Nanobody variants against a Moraxellaceae PIR superfamily protein

The nanobody covered a mostly helical, largely polar surface of the PIR superfamily protein from Moraxellaceae, formed by one stretch near the start of the chain and another much further along. All structures here were predicted by computer, and every outcome was calculated from the modelled interface, with nothing measured.

Target sequence: MNKLRDTINAFNNSITILNKACYDKQSLFLFFTFIDQLGWLSSSTEFSDGADFRNWLETYCDLTKLRCTSVDLWNTRCSFLHMGTAEHKHFNSKKHFRLAFYQNIDLSDQELVIEERKYQNPTKLVDVFDLYNCINDGIEEFIQNVESDPYLKSSVLDKCEKMNNLYIL

Starting nanobody: EVQLVESGGGLVQPGGSLRLSCAASGFTFDIYPMSWVRQAPGKGLEWVATIYQDPSLIDYVDSVKGRFTISRDNAKKSLYLQMNSLRAEDTAVYYCAKGEFGSLSGLSRGQGTLVTVSS

Residues are numbered sequentially along each chain, not by an antibody scheme. Every edit was made in the binder.

1. F27W and Y32F in CDR1 came with S103T in CDR3. Phe27 had grazed target Glu140, Tyr32 had hydrogen-bonded to target Asn136 and Asp137, and Ser103 to target Tyr102, Asp127 and Asp130. The variant ranked about level with the start, which was kept. Both new rings lay against target Glu140, and Thr103 bonded to target Asp130. These contacts may have offset the lost bonds and binder Ile31's departure from target Ile139, Glu140 and Ile143.

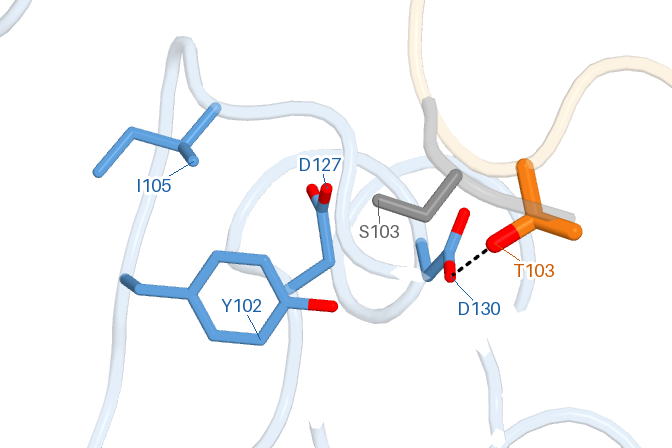
S103T, with the old side chain in gray, the new in orange, and target Tyr102, Asp127 and Asp130 in blue. These views use one predicted model apiece and draw its polar contacts as dashes; the text goes by what most predictions agree on, which may be fewer bonds.

2. Y32I replaced the ring lying on target Asn136, Asp137 and Glu140, and G99R replaced a CDR3 glycine just reaching target Asn133. The pair scored far below the start. No reliable binding pose emerged. Isoleucine may have covered the helix poorly, or arginine may have lacked room.

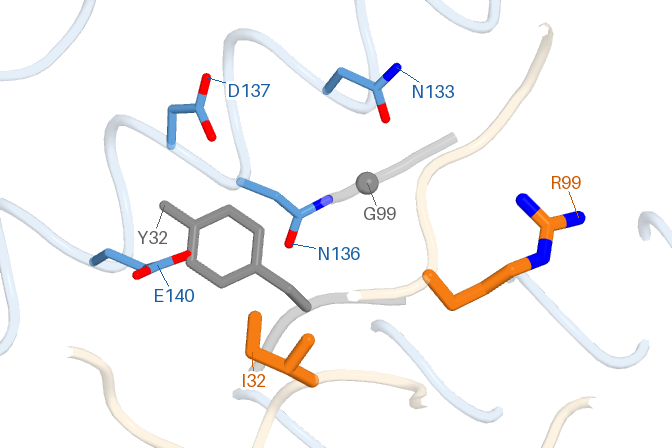
Y32I and G99R with target Asn133, Asn136, Asp137 and Glu140.

3. L57Q changed a CDR2 leucine resting on target Thr16 and Ile17, and F101K a CDR3 ring brushing target Phe129. This ranked higher and became the best design so far. Gln57 lay against target Thr16 and Lys20, while Lys101 met target Phe129 and hydrogen-bonded to target Asn104. Long side chains with polar tips plausibly suited these partly polar surroundings, though neither edit was isolated.

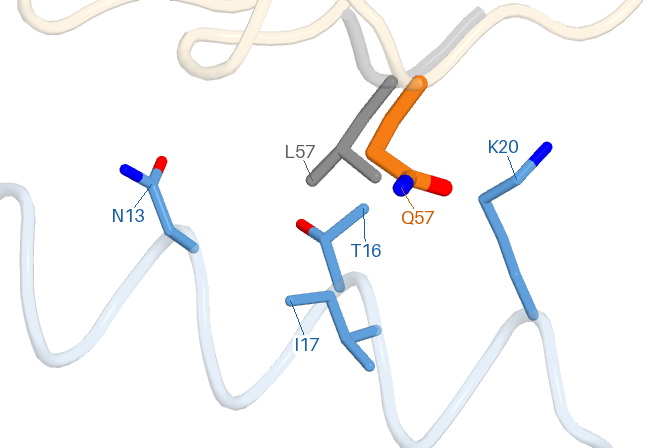
L57Q beside target Asn13, Thr16, Ile17 and Lys20.

4. I58K was paired with L107A. Ile58 in CDR2 had bonded to target Lys20 through its backbone, and Leu107 in CDR3 had only skimmed target Asn133. The result ranked far lower and was dropped. The binder could not be placed with confidence. Repulsion between the lysines was possible, as was a loss of support for CDR3.

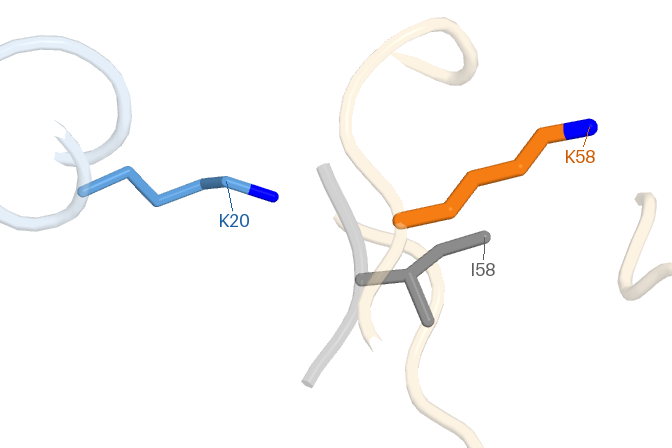
I58K next to target Lys20.

5. Y32R and I58E put charges in place of Tyr32, which bonded to target Asn136 and Asp137, and Ile58, whose backbone held target Lys20. They scored far below the best design so far. The prediction gave no dependable pose, although both charges complemented nearby target residues. Flexible arginine may have been a poor substitute for a flat ring.

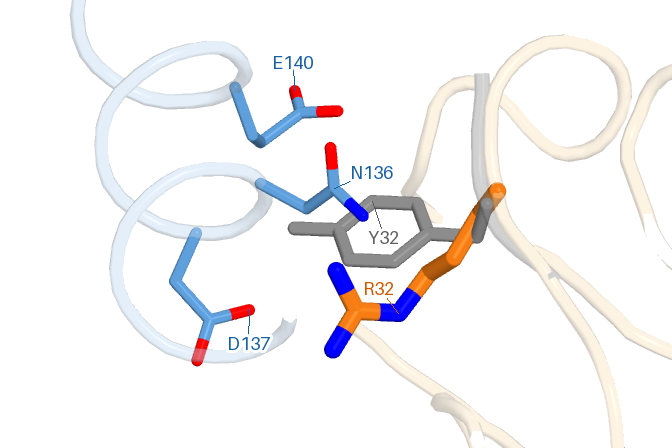
Y32R laid onto the earlier pose, with target Asn136, Asp137 and Glu140.

6. I58K was combined with E100F and S103G. Glu100 in CDR3 had rested on target Phe129 and Tyr132, while the backbones of Ile58, Glu100 and Ser103 bonded to target Lys20, Asn133 and Asp130, respectively. The variant scored above the best design so far, and all three edits were carried forward. Phe100 covered target Phe129, Tyr132 and Asn133, and Gly103's backbone reached target Asp127 and Asp130, though binder Lys101 lost its contacts. A ring probably suited the aromatic patch better than an acid. Lys58 kept the backbone bond, which cast suspicion on L107A in trial 4.

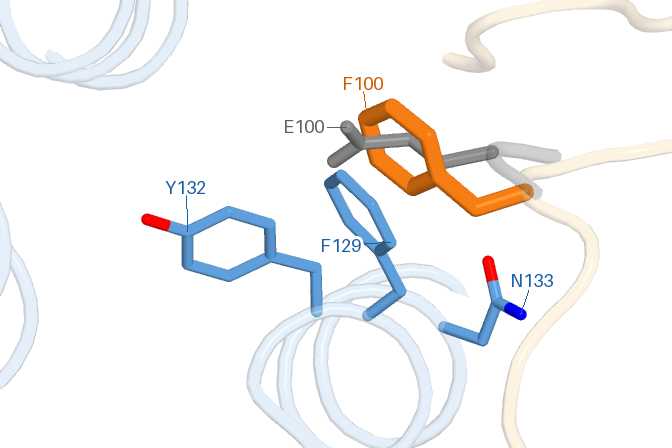
E100F against target Phe129, Tyr132 and Asn133.

7. P33L, Q57L and L104N came together. Pro33 had grazed target Asn136, Gln57 had touched target Thr16 and Lys20, and Leu104's backbone had bonded to target Asp130. The combination ranked lower. Leu57 moved to target Ile17, Leu33 made little contact, and Asn104 added a bond to the backbone of target Lys65. The cost may have come from binder Tyr32 packing less and binder Lys58 losing its bond.

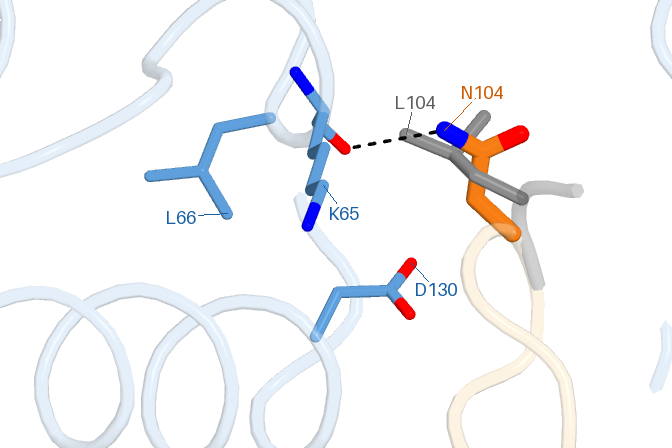
L104N near target Lys65, Leu66 and Asp130.

8. Y32A, Y52W and G102K spanned all three loops. Tyr32 had lain on target Asn136, Asp137 and Glu140, and Tyr52 on target Thr16 and Lys20, while Gly102 had lightly touched target Asp127 and its neighbors. This design scored far below the best so far. Trp52 additionally reached target Asn19 and Phe129, and Lys102 leaned on target Asp127, but Ala32 kept almost no contact. Losing that ring, along with hydrogen bonds from binder Thr28 and Gly103, likely outweighed the gains.

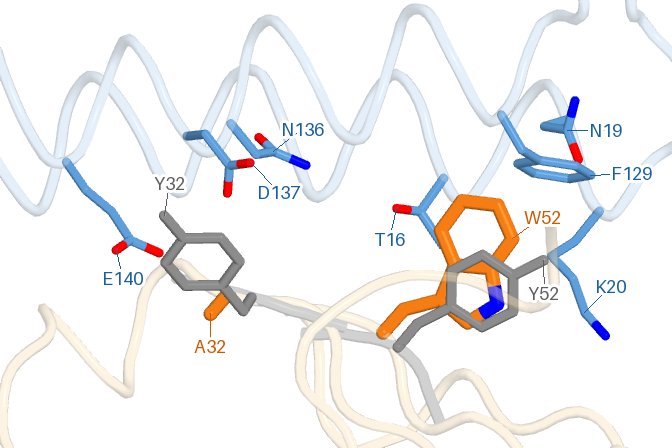
Y52W and Y32A with target Thr16, Lys20, Phe129, Asn136 and Glu140.

9. D30E lengthened a CDR1 acid salt-bridged to target Arg5, and Y52K replaced the ring on target Thr16 and Lys20. Together they ranked far lower. There was no trustworthy pose to inspect, but Lys52 would have brought a like charge close to target Lys20.

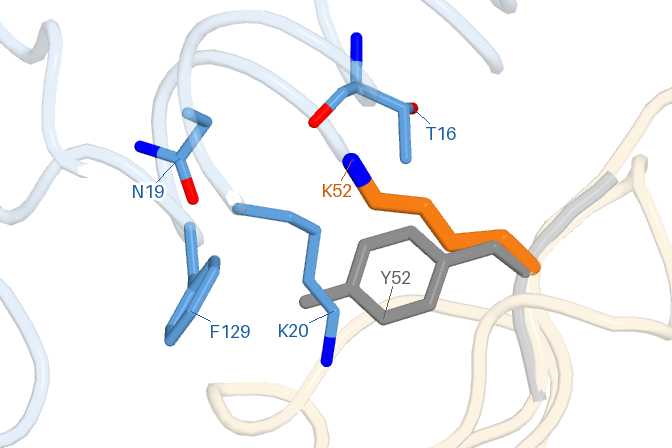
Y52K laid onto the earlier pose, with target Thr16, Asn19, Lys20 and Phe129.

10. Q57L and L104D altered the glutamine on target Thr16 and Lys20 and the leucine whose backbone bonded to target Asp130. The variant scored below the best design so far. Both positions kept their contacts, and binder Lys101 gained a salt bridge to target Asp106, so the contacts did not explain the decline.

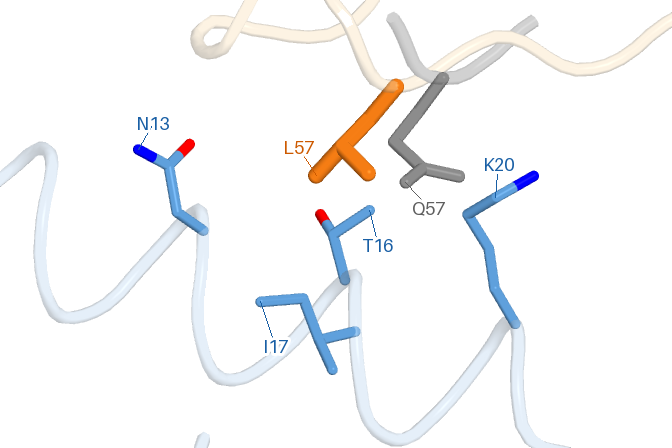
Q57L beside target Asn13, Thr16, Ile17 and Lys20.

11. I31Y was joined by Y52Q and L104K. Ile31 in CDR1 had nestled against target Ile139, Glu140 and Ile143, Tyr52 had covered target Thr16 and Lys20, and Leu104's backbone had held target Asp130. The set ranked far lower. Its placement on the target was uncertain. Tyrosine may have been too bulky for Ile31's mostly nonpolar site, or Tyr52's ring may have been missed.

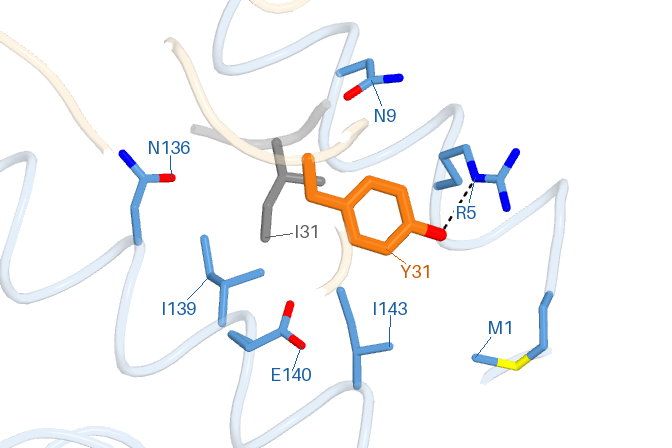
I31Y among target Arg5, Asn9, Ile139, Glu140 and Ile143.

12. I31H changed the same isoleucine, beside target Ile139 and Ile143, and K98G changed the CDR3 lysine salt-bridged to target Asp137. This pair fell far below the best design so far. No convincing complex was predicted. A polar ring among isoleucines and a missing charge pair were both plausible causes.

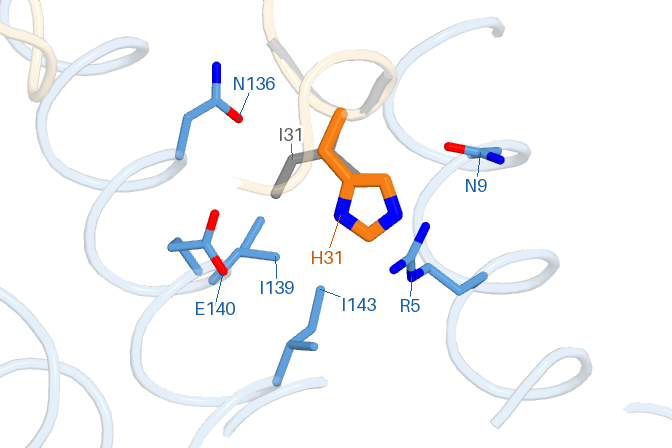
I31H laid onto the earlier pose, with target Ile139, Glu140 and Ile143.

13. F100Y added a hydroxyl to the ring on target Phe129, Tyr132 and Asn133, and G103S restored serine where glycine's backbone bonded to target Asp127 and Asp130. The variant ranked higher and was carried forward. Tyr100 kept the ring's contacts, and Ser103 held target Asp130 through both backbone and side chain. In CDR1, Asp30 and Ile31 gained backbone bonds to target Asn9 and Asn136, respectively, and Ile31 reached target Ile8. These additions may have outweighed the few contacts lost.

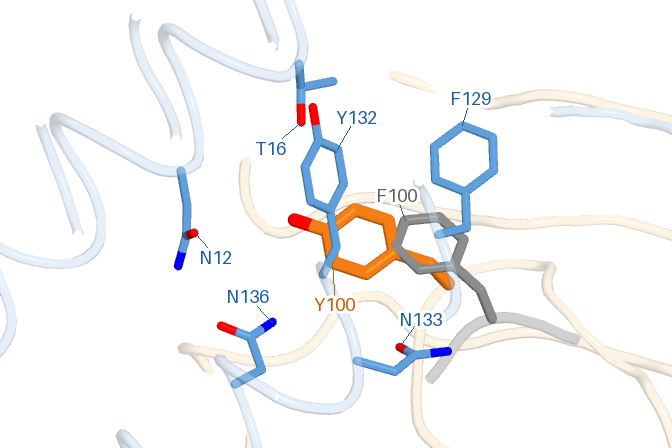
F100Y with target Phe129, Tyr132, Asn133 and Asn136.

14. T28R, I31Y and Y52L were made together. Thr28 had touched target Arg5 and bonded to target Glu140, Ile31 had sat among target Ile8, Ile139 and Ile143, and Tyr52 on target Thr16. The design ranked far lower. It lacked a credible pose, perhaps because larger side chains crowded CDR1 or target Arg5 repelled the new arginine.

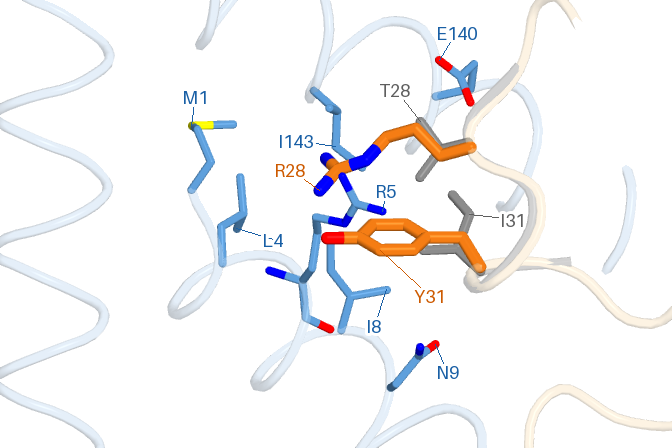
I31Y and T28R laid onto the earlier pose, with target Arg5, Ile8, Glu140 and Ile143.

15. T28R came with Q53L and Y100L. Thr28 had bonded to target Glu140, Gln53 had rested on target Asn9 and Asn12, and Tyr100 on the target's aromatic patch. The result scored far below the best design so far. The pose was again unresolved. Losing threonine's hydroxyl, a polar neighbor for the asparagines, or aromatic packing could each have contributed.

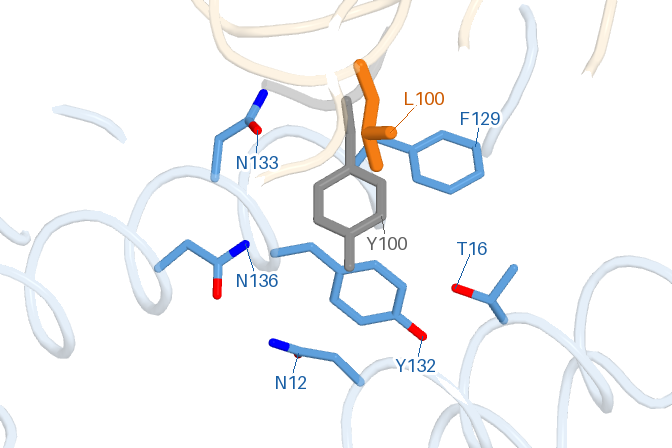
Y100L laid onto the earlier pose, with target Phe129, Tyr132 and Asn133.

16. K58N, K101M and L107Y replaced Lys58, backbone-bonded to target Lys20, and two residues that only brushed target Asn104 and Asn133. The variant ranked far lower. Met101 settled on target Phe129 and Tyr107 on target Asn133, but Asn58 held no stable contact and the binder shifted. That movement likely mattered, since CDR1 lost its backbone bonds to target Asn9 and Asn136 and its contact with target Ile139.

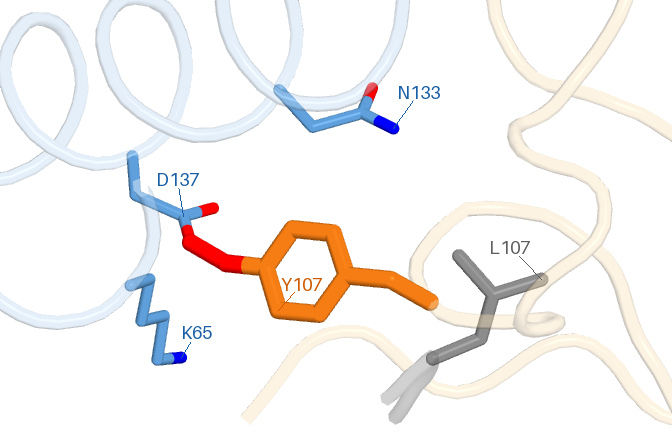
L107Y near target Lys65, Asn133 and Asp137.

The best design overall came from trial 13. It differed from the start by L57Q, I58K, E100Y and F101K, ranked far higher, and had a confidently predicted interface.

Final nanobody: EVQLVESGGGLVQPGGSLRLSCAASGFTFDIYPMSWVRQAPGKGLEWVATIYQDPSQKDYVDSVKGRFTISRDNAKKSLYLQMNSLRAEDTAVYYCAKGYKGSLSGLSRGQGTLVTVSS

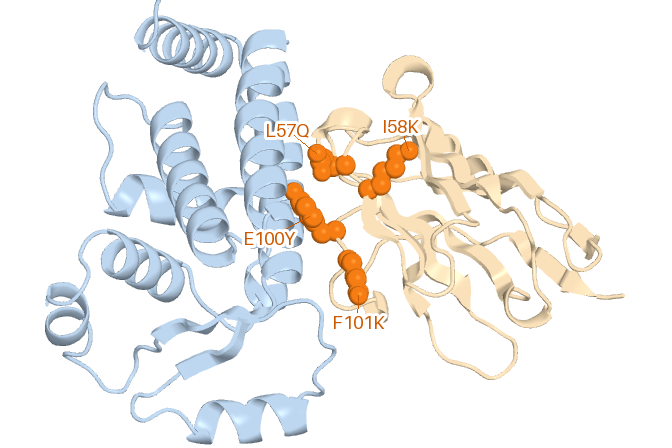
The final complex, with the target pale blue, the binder pale orange, and side chains that differ from the start as orange spheres.

Because edits always came in groups, the preferences at single positions remain inferences. In the binder's CDR1, the predictions favored a small hydrogen-bonding Thr28 at target Glu140, a nonpolar Ile31 among the target's isoleucines, and an aromatic residue at 32 over target Asn136 and Glu140. In CDR2 they favored Tyr52 and a polar Gln57 around target Thr16, with the backbone at 58 and an acidic Asp59 engaging target Lys20. In CDR3 they favored a positive Lys98 opposite target Asp137, an aromatic ring at 100 on target Phe129 and Tyr132, and a small residue at 103 bonding to target Asp130.

The predictions disfavored variants with a nonaromatic residue at binder position 32, a ring at 31, arginine at 28, or any of the replacements tried for Tyr52, Leu104 and Leu107. Extra contacts elsewhere did not rescue those that loosened CDR1's modelled hold in trials 7, 8 and 16.